The starting design was a 76-residue minibinder set against a bacterial toxin of the RelE/ParE family, from a type II toxin-antitoxin system.

Target sequence: MLKLNLSRDALDFLKSLPGKQYKQVVGTLFKLLELPEPHDSQPLKGYSYRRVDIGEYRIVYSVQEDELRIPLIGKRNDDDVYKRLERKEN

Starting design: PKVILHIKKENIEEQLEAVYKQAVKELGLTNEDDKETVSFFVNMAGDLFKMTGKKIFVVPWIDSNGEEIVQEFILE

Predicted complex (target, then binder):
């Protein structure tokens, strides 16, 4: 089983979610631990990360060594999400 | 390090504080960010047990020092 490497930003975002959305995002996160490239996972163009979407939310992640690394969880249509991701890359 | 944390199906919410304290003590945690992460997964396990009907959740995660911690939750 992969080891979850959850960034502080991603953890804080999860803590802010309403109960239903929290369950959906957390449920997807645990599915990624078992199957990191599900059929609905897509490369994040221009980055080494992948993404999966849950409703209006997006988990940005990568698999490196035996870790599932989650630098960011956010709203899928929020341009600010990608600006934050660019800062982490730098 | 690994901790195995037992939660009785009755009154899950009332047990979570004690489960948190047990985990922090058994893991020997002193870093506040790591303690917060433990607390997050304890509360998450309580919620998932109530919502999913599952009896076991295993959460392997990476602490602030890059070391693996495994929290295993068992619903009884």

All structures and binding effects described here came from computation, not measurement. Target residues are always identified as such, and all others belong to the binder.

The binder's second helix lay across the target's helices, with F40 against target L14 and Y22, and M44 and L48 against target F30. Its D33 and E36 formed salt bridges with target R8. Alongside, the second strand made backbone hydrogen bonds to target L4 through P60 and I62, while E68 in the third strand paired with target K3. Each step mutated the running best, initially this design.

## Step 1: L48K/E68I

As a result of L48K/E68I, predicted affinity decreased. K48 still rested on target F30, but brought a charge to an aromatic surface, while I68 lost the salt bridge to target K3 and found no steady replacement. Either mutation could have been responsible, and neither was kept.

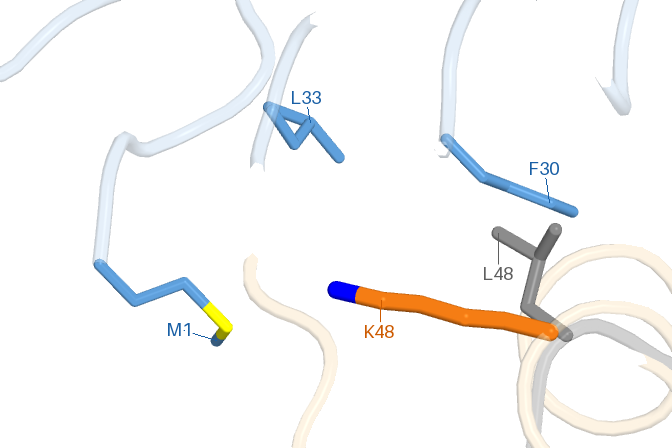
L48K near target M1, F30 and L33, with the old binder overlaid on the new pose (old side chain gray, new orange, target residues blue). The close-ups each come from a single predicted structure, whose polar contacts are dashed; a bond that most other predictions lack is treated as absent in the text.

## Step 2: T30K/W61F

The binding outlook for T30K/W61F was computed to be neutral. Loop position 30 had no lasting contact with the target as either residue. In the second strand, F61 met target L4 as tryptophan had, suggesting that a smaller ring sufficed. The starting design remained the running best.

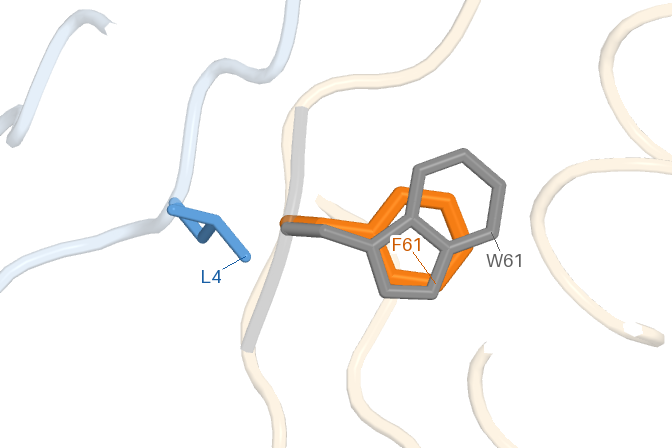
W61F beside target L4.

## Step 3: M44L

Modelling of M44L against the target placed it level with the running best. Leucine covered target V26 and F30 just as methionine had, so this patch appeared to accept either a branched or an unbranched hydrophobic side chain. Methionine was retained.

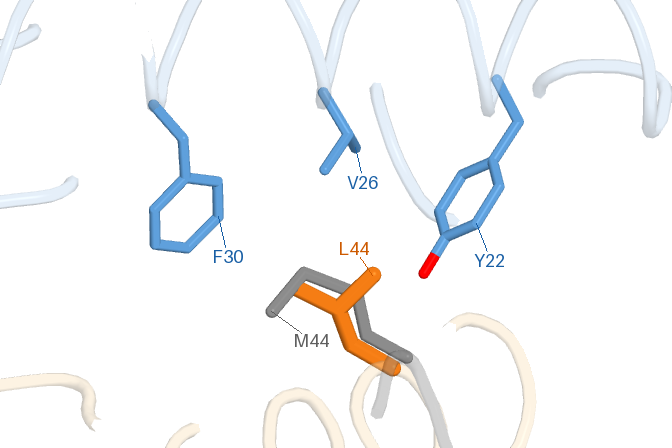
M44L with target Y22, V26 and F30.

## Step 4: E68K

E68K was flagged in the predictions as probably much tighter than the running best. The charge reversal removed the salt bridge to target K3 and left K68 grazing target E67. The binder shifted: D33 and E36 gave up their bridges to target R8, F41 settled against target L6 and L11, and D47 paired with target K23. V58 now made a backbone hydrogen bond to target L4.

Since the lysine itself made so little contact, the benefit plausibly came from this new seating. E68K was carried forward.

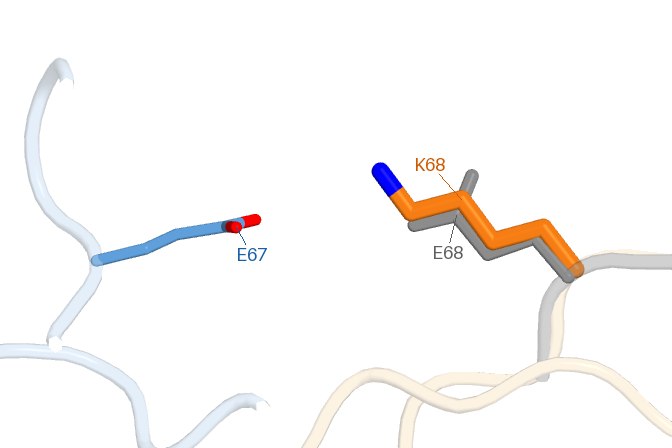
E68K near target E67, with the old binder overlaid on the new pose.

## Step 5: E36D/K68N

With E36D/K68N, predicted affinity fell sharply. In the helix, D36 formed a salt bridge with target K15, which glutamate had only brushed, while N68 left target E67 for faint contact with target N5 and L6. The pose moved, breaking the bridge between D47 and target K23. Losing the positive charge at 68 may have unsettled the binder, although the two effects could not be separated. Both mutations were dropped.

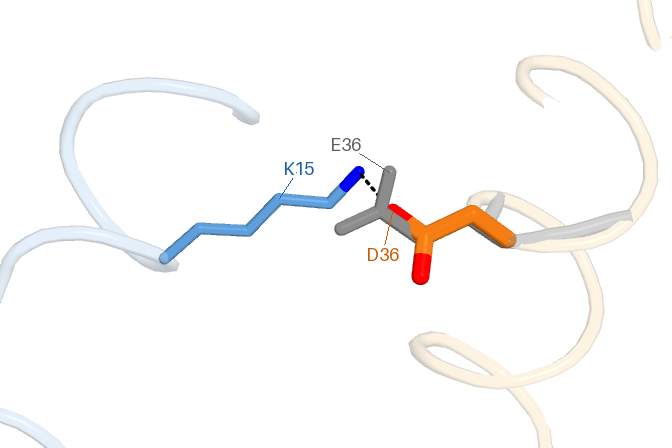
E36D beside target K15.

## Step 6: T37S/V58L

For T37S/V58L, the computed binding outlook was strongly negative. S37 replaced threonine's glancing contacts with a hydrogen bond to target R8, but L58 lost both valine's packing against target K3 and its backbone bond to target L4. As the binder moved, M44 and D47 came away from target F30. Disturbed strand pairing was one possible cause, and the E68K design stood.

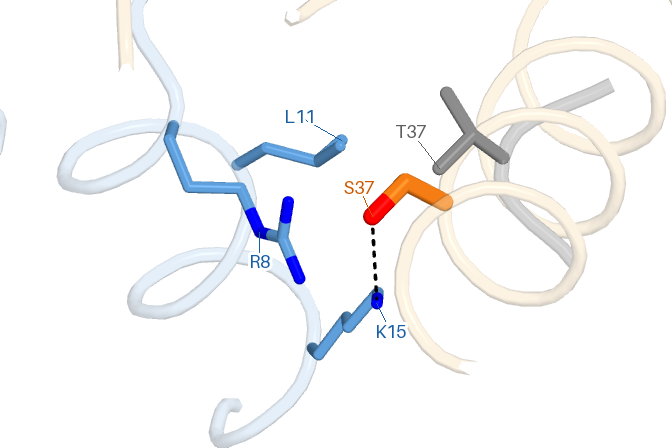
T37S with target R8, L11 and K15.

## Step 7: P60L

The prediction for P60L placed it far below the running best. Proline had nestled against target K3 and N5, whereas leucine made no stable contact. In the altered pose, D47 lost its bridge to target K23, and both D47 and T52 left target F30. Leucine apparently fitted poorly where the two strands met, and it was discarded.

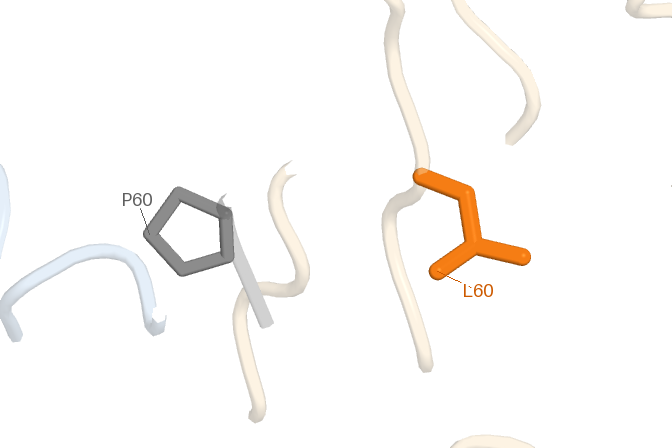
P60L, with the old binder overlaid on the new pose and no target residue near enough to draw.

## Step 8: F41L

F41L was flagged as probably much looser in the model than the running best. The phenylalanine had reached from the helix to both target L6 and L11, but leucine scarcely met the latter. The bridge from D47 to target K23 also disappeared. The ring's reach seemed necessary to span the target's strand and helix, and F41 stayed.

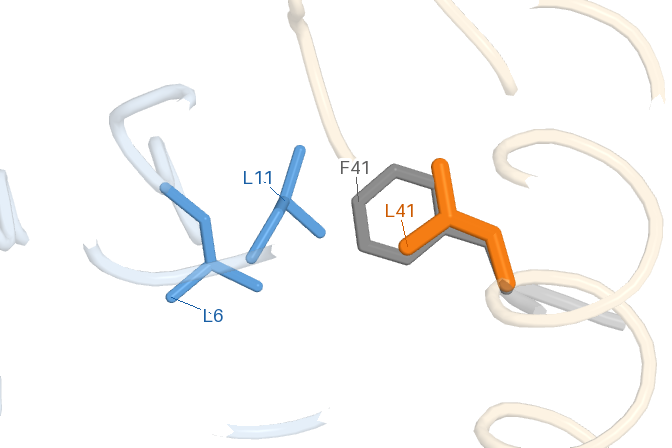
F41L with target L6 and L11.

## Step 9: F40L/D47S

As a result of F40L/D47S, expected affinity dropped steeply. F40 had contacted target L11, L14, K15 and Y22, of which leucine kept only the first. S47 stayed against target F30 but, being uncharged, could not form the salt bridge to target K23. Packing and charge pairing were thus lost together, leaving their shares unresolved. Neither mutation was retained.

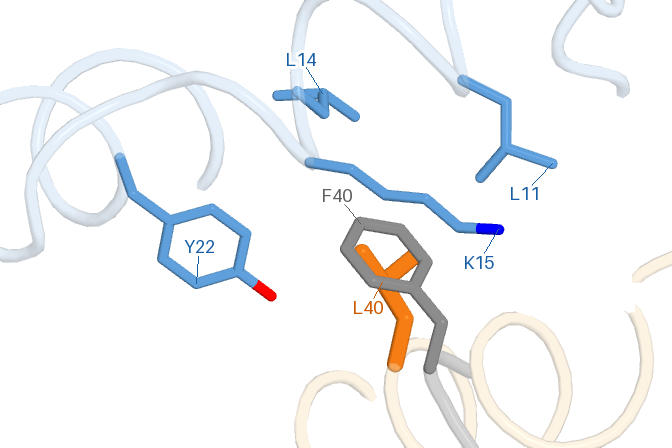
F40L among target L11, L14, K15 and Y22.

## Step 10: F57I/P60Y

The modelled binding outlook for F57I/P60Y was very unfavorable. Tyrosine preserved proline's contacts, reached target E67 and made backbone hydrogen bonds to target L4 and L6. Isoleucine, however, lost the hold F57 had on target L4 and L33, and M44 and D47 withdrew from target F30. The added strand bonds apparently could not offset the lost packing, and the pair was set aside.

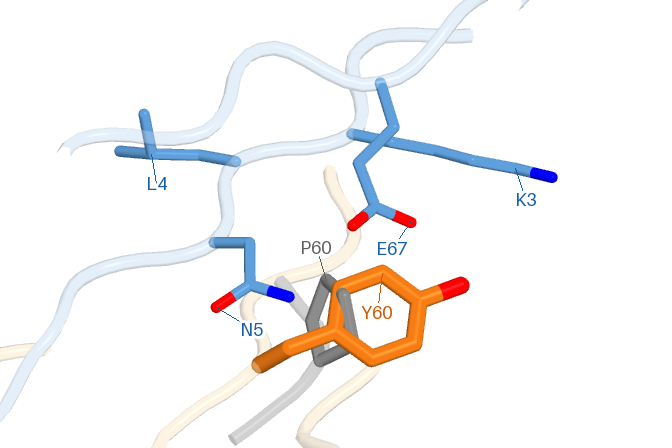
P60Y with target K3, L4, N5 and E67.

## Step 11: V58D

Modelling of V58D ranked it below the running best. Like valine, aspartate lay against target K3 and bonded to the backbone of target L4, so the contacts did not explain the result. Aspartate's low preference for strands may have contributed. Valine was kept.

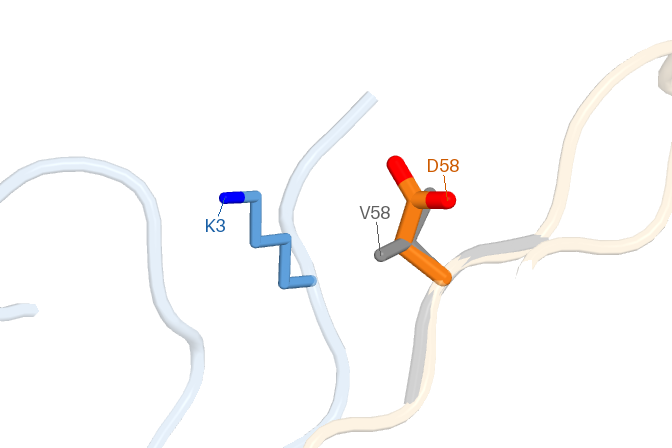
V58D beside target K3.

## Step 12: D47L/P60S

D47L/P60S was flagged as probably indistinguishable from the running best in predicted binding. L47 remained on target F30 but forfeited the bridge to target K23. Serine, which has the backbone amide hydrogen that proline lacks, replaced proline's packing with backbone bonds to target L4 and L6 and a hydrogen bond to target N5. A gain and a loss may have cancelled, and the running best was unchanged.

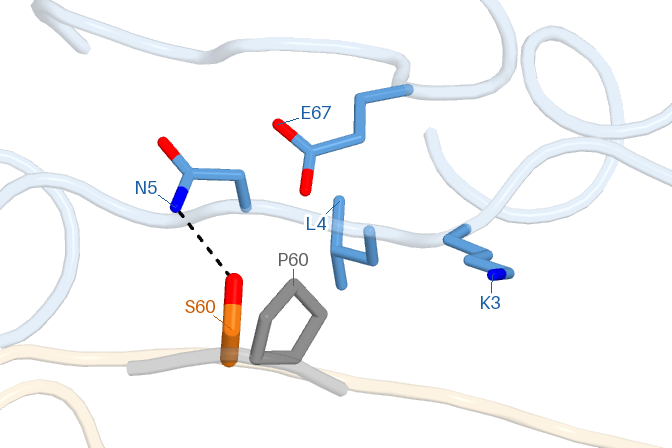
P60S with target K3, L4, N5 and E67.

## Step 13: F40V/I56L

Following F40V/I56L, computed affinity decreased greatly. Of phenylalanine's four partners, the short valine reached only target K15. L56 exchanged a marginal contact with target M1 for packing against target L4, but the pose changed and F57 lost target L4 and L33. The result resembled that of the earlier pair containing F40L, though neither isolated position 40. Both mutations were abandoned.

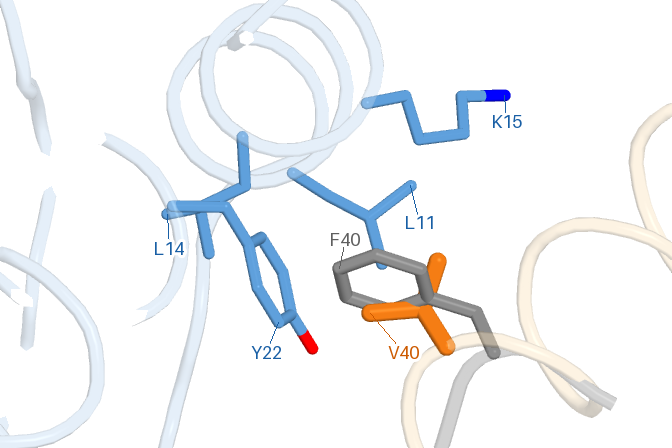
F40V among target L11, L14, K15 and Y22.

## Step 14: L48F/P60S

For L48F/P60S, the predicted binding outlook was positive. F48 kept leucine's contact with target F30 and extended to target M1, while S60 again bonded to target L4, N5 and L6. Nearby, F57 gained target F30 as D47 left it, and V59 met target L4.

Unlike in step 12, serine was accompanied by a larger residue at 48 and an intact bridge from D47 to target K23, either of which could explain the difference. Both mutations joined E68K in the running best.

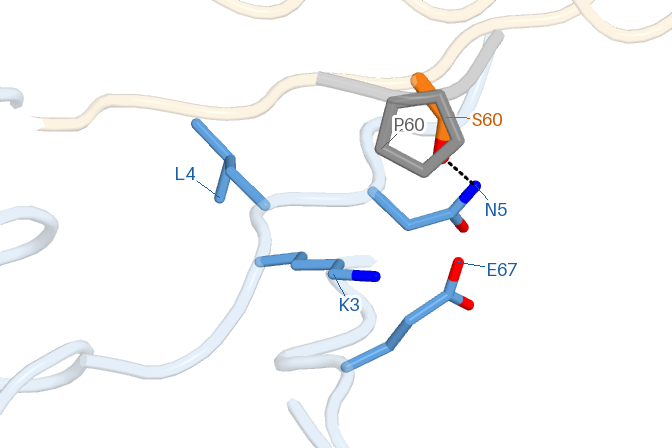
P60S alongside target K3, L4, N5 and E67.

## Step 15: E10D/V58E

The calculation for E10D/V58E put it level with the running best. Loop position 10 had no steady target contact before or after. E58 preserved valine's packing and backbone bond and added a salt bridge to target K3, perhaps worth little once the cost of shedding water from the charges was paid. The pair was not adopted.

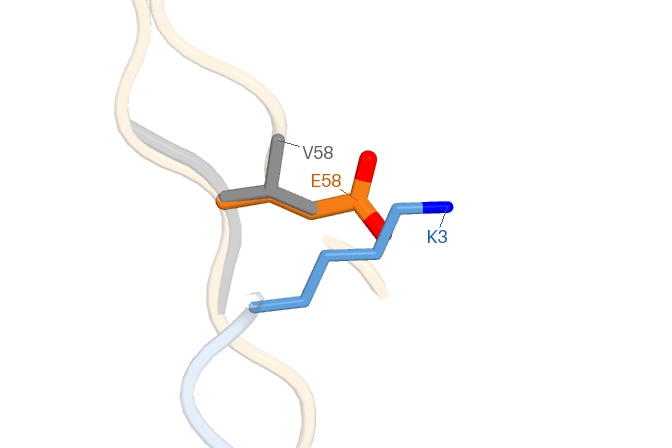
V58E beside target K3.

## Step 16: F40Y/F57W

The predictions flagged F40Y/F57W as probably looser than the running best. Y40 retained all four of phenylalanine's partners and added a hydrogen bond to the backbone of target L14. W57 kept target F30 but lost target L4 and L33. This suggested that tryptophan fitted poorly, although a cost from tyrosine could not be excluded. Both phenylalanines stayed.

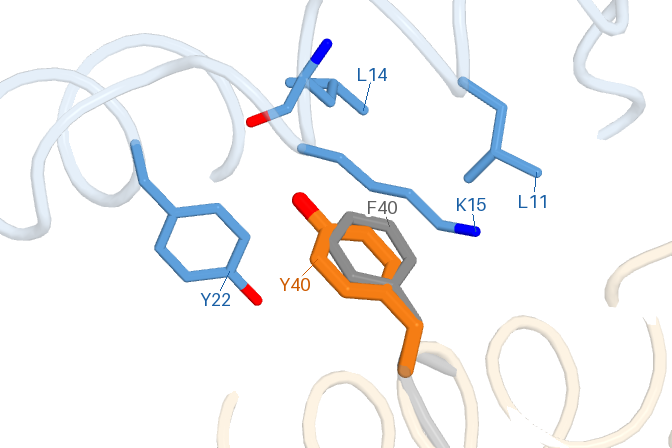
F40Y among target L11, L14, K15 and Y22.

## Step 17: M44I/D47I

As a result of M44I/D47I, modelled affinity declined. I44 touched target Y22 and F30 as methionine had, but I47 lost both packing and charge pairing with target K23 and only skimmed those two rings. The missing bridge was a plausible cause, as was placing two beta-branched residues in a helix. Neither mutation was carried forward.

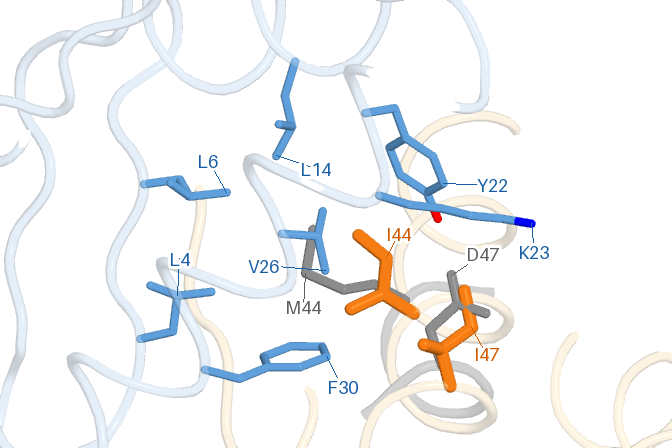
M44I/D47I with target residues including Y22, K23, V26 and F30.

## Step 18: F40W/M44F

The computed binding outlook for F40W/M44F was neutral. W40 held target L11, L14 and K15 but released target Y22, while F44 kept target F30 and traded target Y22 for target L4 and V26. T37 lost its contacts with target L11 and K15. The larger rings seemed to redistribute the packing without improving it, and the running best stood.

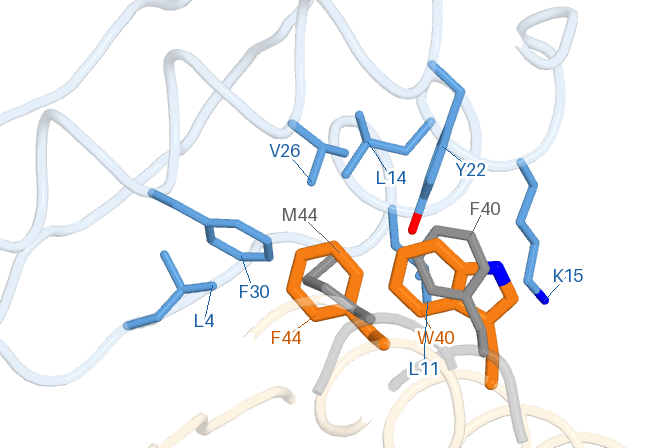
F40W/M44F with target L4, L11, L14, K15, Y22, V26 and F30.

## The final design and the target's preferences

The best design overall was L48F/P60S/E68K, from step 14. It ranked far above the start in predicted binding, and its interface was modelled with confidence.

Final design: PKVILHIKKENIEEQLEAVYKQAVKELGLTNEDDKETVSFFVNMAGDFFKMTGKKIFVVSWIDSNGEKIVQEFILE

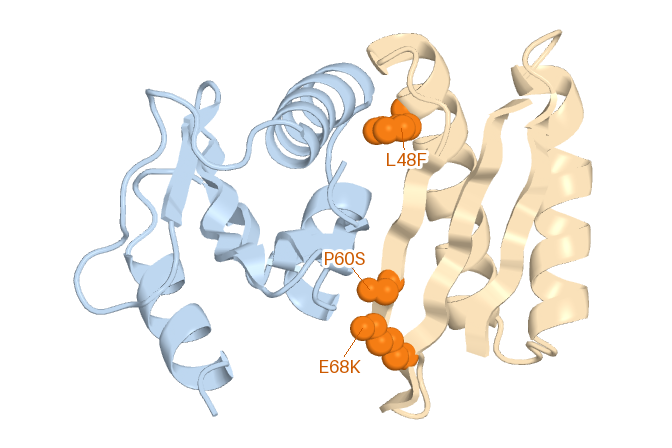
The final complex, with the target pale blue, the binder pale orange and the side chains that differ from the start as orange spheres.

The predictions favored a binder that covered the target's hydrophobic surface with aromatic side chains: F40 against target L11, L14 and Y22, F41 across target L6 and L11, F48 on target M1 and F30, and F57 on target L4, F30 and L33. Position 44 appeared to accept several hydrophobic shapes. Along the target's strand, they favored backbone pairing through V58 and S60, with glutamate tolerated at 58. Two complementary charges completed the preferred arrangement, an acid at 47 facing target K23 and a lysine at 68 facing target E67.

The predictions argued against leucine at 41 or 60, aspartate at 58 and glutamate at 68, each isolated by a single mutation. Less certainly, because the evidence came from pairs, they disfavored shrinking F40, replacing F57, putting lysine at 48 or removing the charge at 47. Added hydrogen bonds and salt bridges brought no predicted gain in variants that gave up aromatic packing or the established pose.